# Side-chain substitutions in a minibinder against a plant AMP-binding enzyme domain

The surface this binder covers consists mostly of loops, with exposed hydrophobic side chains set among polar groups and flanked by short stretches of helix. It belongs to an AMP-binding enzyme C-terminal domain-containing protein from Mesangiospermae.

Target sequence: MGSLSAPTNSLGFGQVSSVEIERICNGVDKNVVETAAIGVPSPGGGPEQLVIAVVLKDLGNTKADLNQLKISFNSAVQKKLNPLFRVSQVLPLSSLPRTATNKVMRRVLRQQFDQNSRL

Starting minibinder, 82 residues: SEKEEGIRELIRGLEWSIRMLKRRGRDARGYERALRILKKPNPSLRDAERAFRLMRAASDPRDSSAAVQRSHFRELIRVMRQ

Predicted structure:
């Protein structure tokens, strides 16, 4: 059964499936362990921003490597889903927040990101 | 302008969606009608609203590609109402 949770509705653009985006992003690069897609508010209004949280095999990431990954995520999502999608940020994490049943807590990710963005 | 940029992006998305629908042998007529309206030389607010209704009625509510297209229509209309 598909989720009707706030994370799915919060990708901005209506009912965009985070799982669909995550499946695409997980296949982009062999260094990617897993991803979580979240939508966050744009500061000046307008469409929500798409943020991809990513766990990488190689922990020594540089800013240049993350920018290339962002380009790759954008290319894959735009090619496979719709050219209107735009990955605004890639957020490297050591792990994704999960429930006791191992489900990704996108609400927690979004709250953490929103708090960091409000400064 | 913000209006012109929004229209240009919507046209690109609609053209992509039309190609995908036709590739799958699916009916693209609602999207095509919306596209023709947006391709007018200076679409009015009423034009944008009519194009949105056509695209929305033709779209699958479960499709993420359609969802992003609807969101961009809403933003264009918001901009044009200012």
């Amino acid at each position: 059964m598909g989720s009707l949770s706030a994370p799915t509705n919060s990708l901005g653009f209506g009912q965009v499936s985070s799982v669909e985006i995550e499946r695409i992003c997980n296949g982009v690069d062999k260094n990617v362990v897993e991803t979580a897609a979240i939508g966050v508010p744009s500061p000046g209004g307008g469409p929500e921003q798409l943020v991809i949280a990513v766990v990488l095999k190689d922990l020594g990431n540089t800013k240049a490597d993350l920018n290339q990954l962002k380009i790759s995520f954008n290319s894959a999502v735009q090619k496979k889903l719709n050219p209107l999608f735009r990955v605004s940020q890639v957020l490297p994490l050591s792990s994704l927040p999960r429930t006791a049943t191992n489900k990704v807590m996108r609400r927690v990710l979004r709250q953490q990101f929103d708090q960091n963005s409000r400064l | 302008s913000e209006k012109e940029e929004g229209i240009r992006e919507l046209i690109r998305g609609l053209e992509w969606s039309i190609r995908m629908l036709k590739r799958r042998g699916r009916d693209a007529r609602g999207y095509e009608r919306a596209l023709r309206i947006l391709k007018k030389p200076n679409p009015s607010l009423r034009d944008a609203e009519r194009a949105f209704r056509l695209m929305r009625a033709a779209s699958d509510p479960r499709d993420s590609s359609a969802a992003v297209q609807r969101s961009h229509f809403r933003e264009l209309i918001r901009v044009m109402r200012q």

All structures and binding outcomes here are model predictions, and experiments might show otherwise.

The starting design, which serves as the first lead, lays helix 4 across target Phe13, Val16, Leu84 and Phe85, while helix 1 meets target Leu81, Asn82 and Pro83. Each candidate makes one substitution in the current lead, the best binder so far.

1. W16V likely disfavors complex formation by a wide margin. In helix 1, binder Trp16 rests against target Leu81, Asn82 and Pro83, and with valine there the complex cannot be modelled reliably. The starting interface may depend on the broad indole ring for this contact.

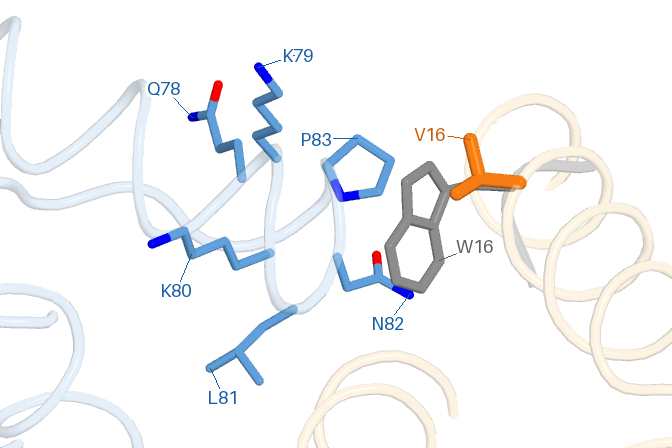
W16V laid onto the earlier pose, with the old side chain gray, the new one orange and target residues, including Leu81, Asn82 and Pro83, blue. Each close-up shows one of several predicted models, with close polar atoms joined by dashes; only those that persist from model to model count as bonds in the text.

2. Against the current lead, W16F likely loses heavily on binding. Phenylalanine keeps an aromatic ring, yet it too yields no dependable placement. In this background, aromatic character alone seems unable to replace tryptophan.

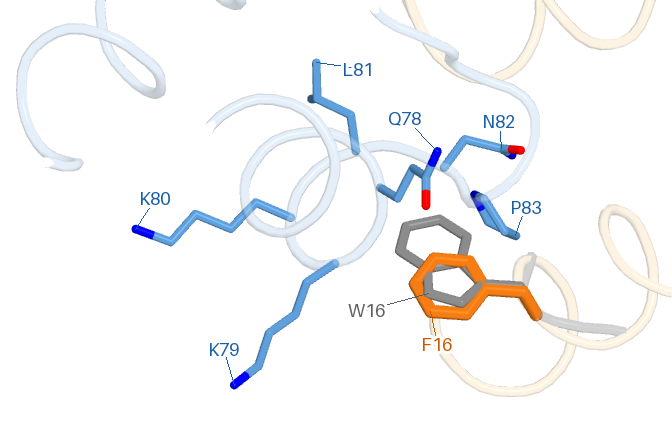
W16F laid onto the earlier pose, beside target Gln78 through Pro83.

3. Benchmarked against the current lead, the S71L variant ranks far lower for predicted binding. Binder Ser71, in helix 4, lies against target Phe13. Leucine might seem a natural partner for that ring, but no credible complex emerges, perhaps because the space is too tight for it.

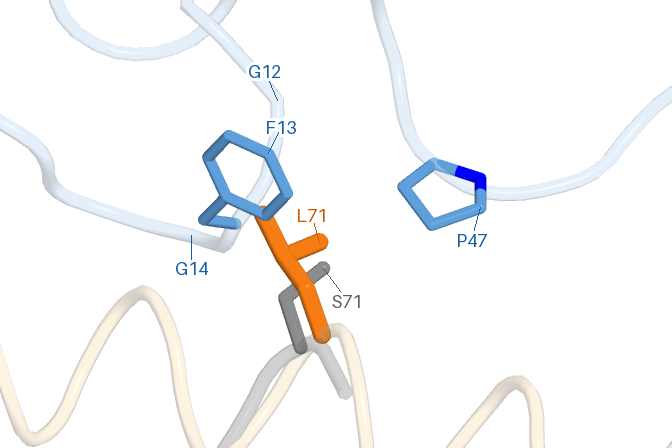
S71L laid onto the earlier pose, near target Phe13 and Pro47.

4. With V68Q applied, binding to the target is predicted to be sharply reduced. Binder Val68 nestles among target Phe13, Asn82, Leu84 and Phe85, whereas the variant has no well-defined binding mode. A longer, polar side chain probably pays to shed water in this largely hydrophobic patch.

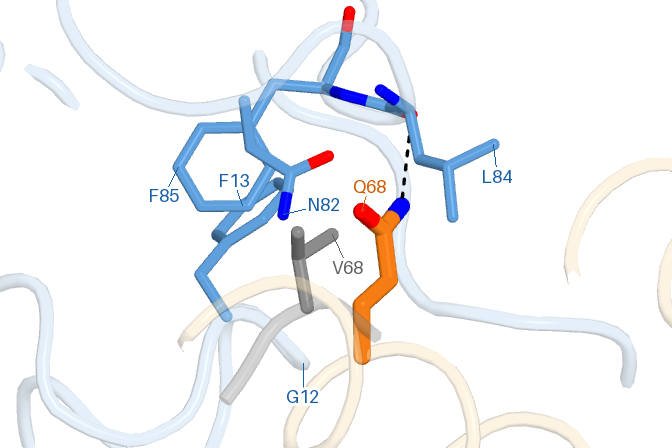
V68Q among target Phe13, Asn82, Leu84 and Phe85.

5. G13A likely disfavors complex formation strongly. Binder Gly13, in helix 1, only grazes target Asn82, Pro83 and Leu84, but adding a methyl group leaves the binder's placement uncertain. Glycine may be what lets the helix approach this loop closely.

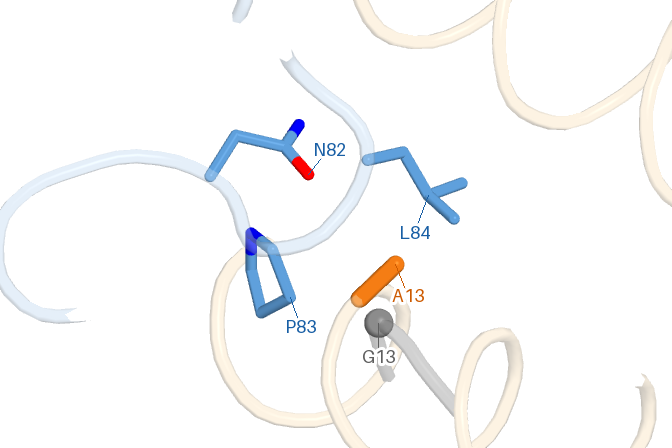
G13A next to target Asn82, Pro83 and Leu84.

6. Against the current lead, Q69I likely wins on binding. Both side chains reach from helix 4 to target Leu84, but isoleucine plausibly offers it a better hydrophobic match. Elsewhere, the backbone of binder Gly13 gains a hydrogen bond to target Asn82, while binder Glu75 loses touch with target Gly46. Q69I is carried forward.

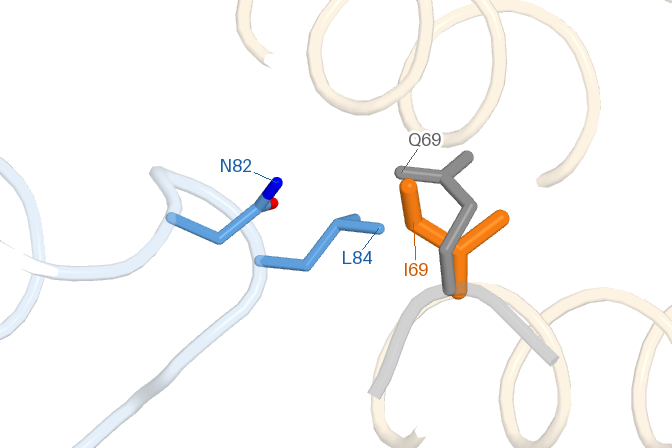
Q69I beside target Asn82 and Leu84.

7. Benchmarked against the current lead, the S64P variant ranks higher for predicted binding. Binder Ser64 touches target Val16 and hydrogen-bonds to the target's Glu20 and Ser17 backbone. Proline gives up those bonds, keeps Val16 and adds target Ile21 and Phe85. Its ring may both fill this nonpolar spot and steady the start of helix 4. The backbones of binder Arg62 and target Ser17 now hydrogen-bond, binder Ser71 bonds to the target's Glu48 backbone, and binder His72 meets target Pro47. Although binder Ala67 and Ile69 slip from target Gln15 and Leu84, respectively, S64P joins the lead.

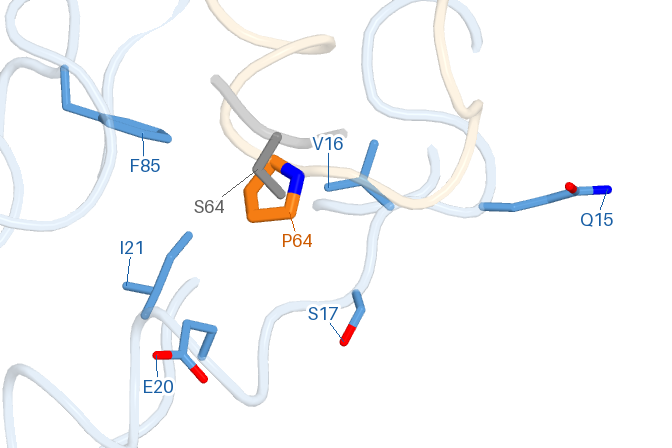
S64P with target Val16, Ser17, Glu20, Ile21 and Phe85.

8. With W16S applied, binding to the target is predicted to be enhanced. Binder Trp16 spans target Lys80 through Pro83, while serine touches only Pro83. Binder Pro61 gains contact with target Gln15, and binder Ser65 loses its hydrogen bond to the target's Leu81 backbone. These contacts do not readily explain the gain. Q69I and S64P may have made tryptophan dispensable, but valine and phenylalanine are untested in this background. W16S is kept.

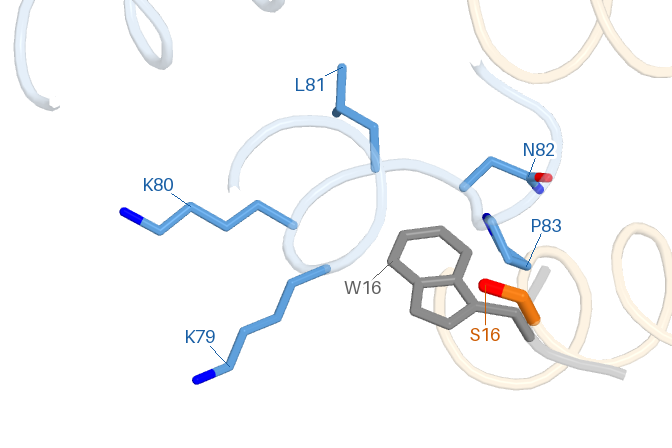
W16S alongside target Lys79 through Pro83.

9. S65H likely disfavors complex formation severely. Binder Ser65, in helix 4, now only brushes target Leu81, Asn82 and Phe85, and histidine leaves no trustworthy model of the complex. As with binder Gly13, light contact may conceal a shortage of room.

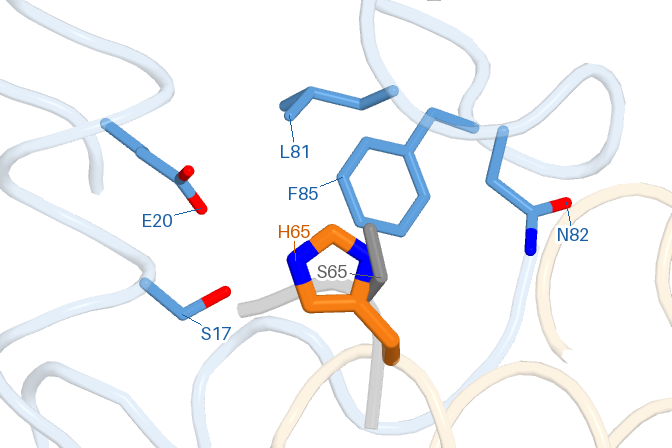
S65H near target Leu81, Asn82 and Phe85.

10. Against the current lead, P64Y likely loses badly on binding. Binder Pro64 sits against target Ile21 and Phe85; tyrosine meets Phe13 and Phe85 instead, and the binder shifts. New contacts form, but binder Pro61 parts from target Gln15, and the backbone bond between binder Arg62 and target Ser17 breaks. The ring appears too large for the original seat.

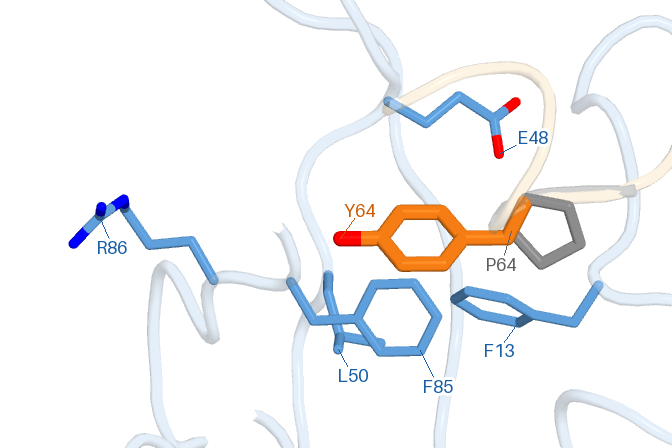
P64Y with the old binder laid onto the new pose, near target Phe13, Glu48 and Phe85.

11. Benchmarked against the current lead, the P64V variant ranks lower for predicted binding. Valine reaches target Val16, Ile21 and Phe85, and binder Ser65 regains its bond to target Leu81. However, the preceding binder loop loses its hold on target Gln15 and Ser17, suggesting that proline contributes backbone shape as well as nonpolar surface.

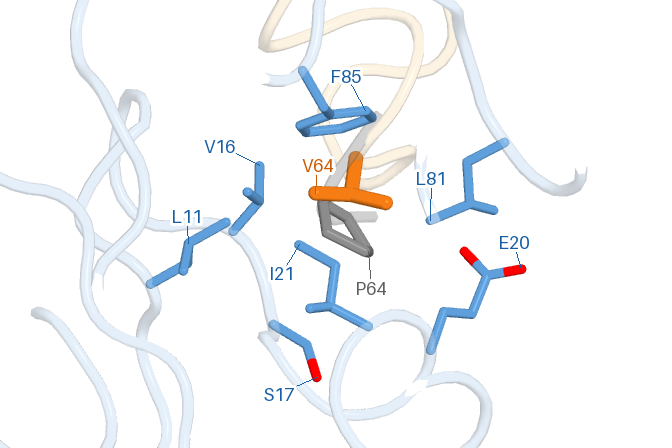
P64V among target Val16, Ile21 and Phe85.

12. With R62Q applied, binding to the target is expected to be reduced. This binder loop residue keeps its backbone hydrogen bond with target Ser17, though binder Pro61 loses contact with target Gln15. Arginine may help through loop positioning or charge, but the contacts leave the cause open.

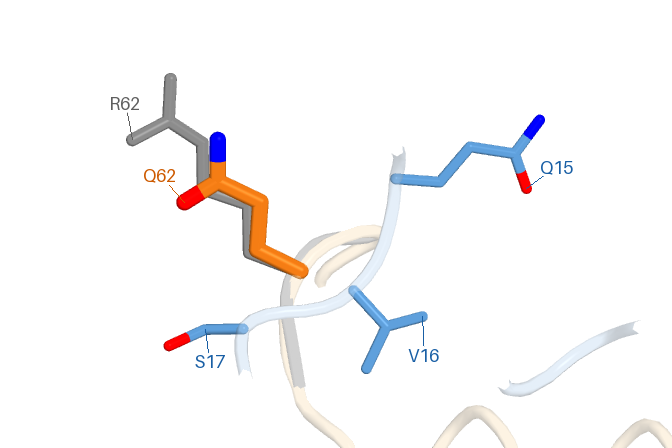
R62Q beside target Gln15, Val16 and Ser17.

13. A67D likely disfavors complex formation greatly. Binder Ala67, in helix 4, leans on target Val16; aspartate instead touches target Phe13 and hydrogen-bonds to target Ser17. Despite gains elsewhere, the binder loses Pro61's contact with target Gln15, Arg62's backbone bond and Pro64's contact with target Phe85. A charge probably fits poorly where a methyl group was sheltered.

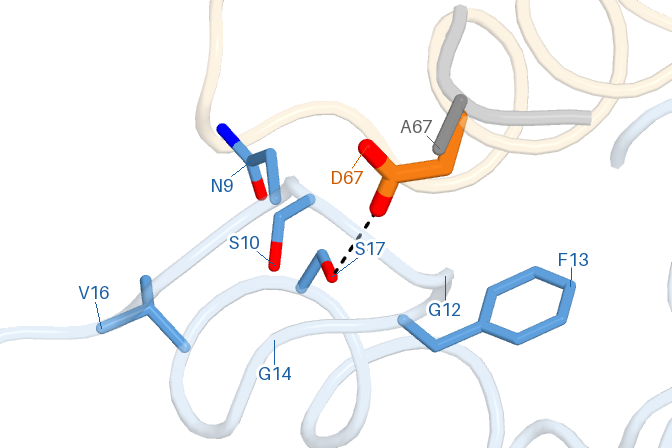
A67D with target Phe13, Val16 and Ser17.

14. Against the current lead, A67N likely loses on binding. Asparagine retains the contact with target Val16 and adds a hydrogen bond to target Glu48, while binder Pro61 again leaves target Gln15. The neutral amide seems less disruptive than aspartate, but its new bond apparently cannot repay the added bulk and polarity.

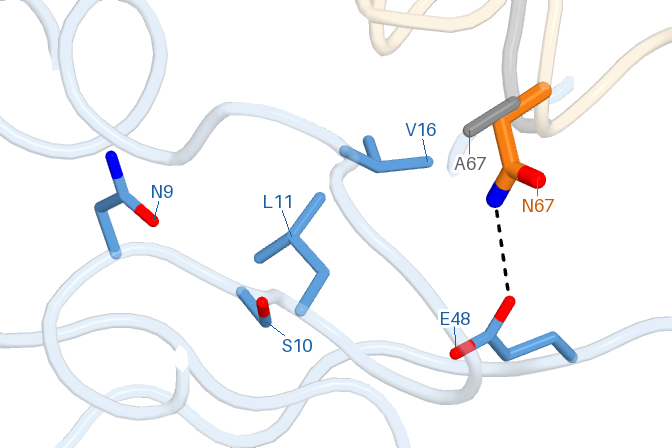
A67N near target Leu11, Val16 and Glu48.

15. Benchmarked against the current lead, the H72Y variant ranks about equally for predicted binding. Either ring extends from helix 4 to target Pro47 and Leu84. Tyrosine adds a hydrogen bond to the Leu84 backbone, and binder Ser71 picks up target Pro47. The bond may merely replace one to water, and the lead keeps His72.

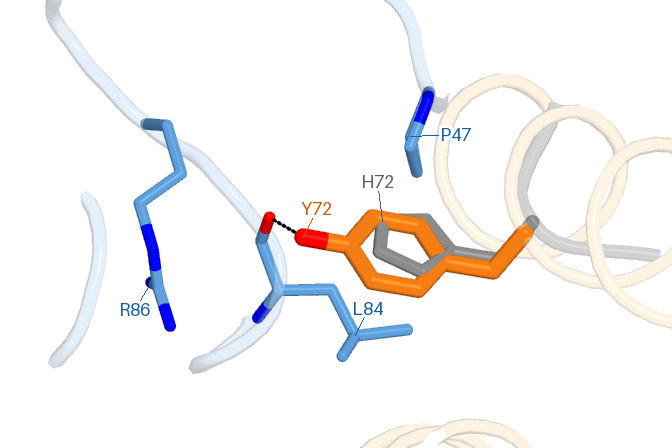
H72Y beside target Pro47, Leu84 and Arg86.

16. With R70H applied, binding to the target is predicted to be roughly maintained. Binder Arg70, in helix 4, hydrogen-bonds to the target's Asn9 backbone, whereas histidine finds no lasting partner. The binder shifts, giving up contacts that include target Gln15 and Ser17, while its Met20 reaches target Val16 and Glu20. Gains and losses may cancel, and Arg70 stays.

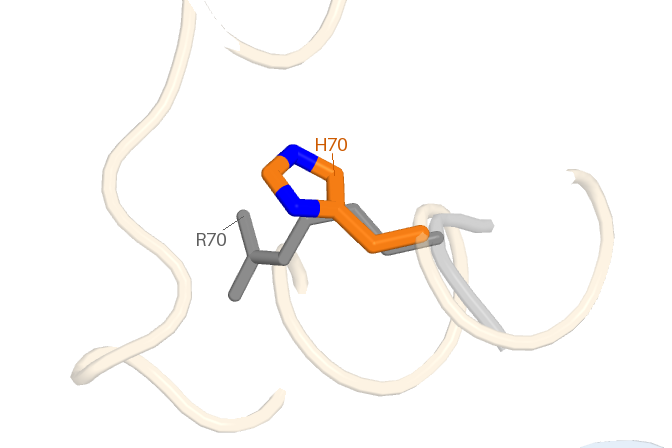
R70H with the old binder laid onto the new pose.

The best design overall combines Q69I, S64P and W16S. Its interface is modelled with confidence, and it ranks far above the start for predicted binding.

Final sequence: SEKEEGIRELIRGLESSIRMLKRRGRDARGYERALRILKKPNPSLRDAERAFRLMRAASDPRDPSAAVIRSHFRELIRVMRQ

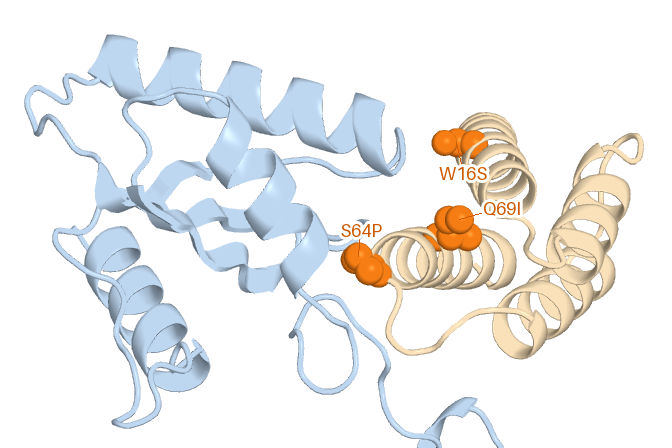
The whole final complex, with the target pale blue, the binder pale orange and the side chains changed by W16S, S64P and Q69I as orange spheres.

## What this target wants from a binder

The predictions favor compact nonpolar side chains along helix 4: binder Pro64 against target Ile21 and Phe85, Ala67 against target Val16, Val68 against target Leu84 and Phe85, and Ile69 against target Leu84. They also favor keeping Arg62 in the preceding loop, where its backbone pairs with target Ser17.

Small residues are preferred at binder positions 13, 65 and 71. Position 16 may depend on context: tryptophan outranks valine and phenylalanine at the start, but serine outranks tryptophan once Ile69 and Pro64 are present. Position 72 accepts histidine or tyrosine, and position 70 arginine or histidine.

The predictions argue against bulk at the small positions, larger polar or charged groups at 67 and 68, and replacing Pro64. An extra hydrogen bond alone is no reason to expect tighter binding.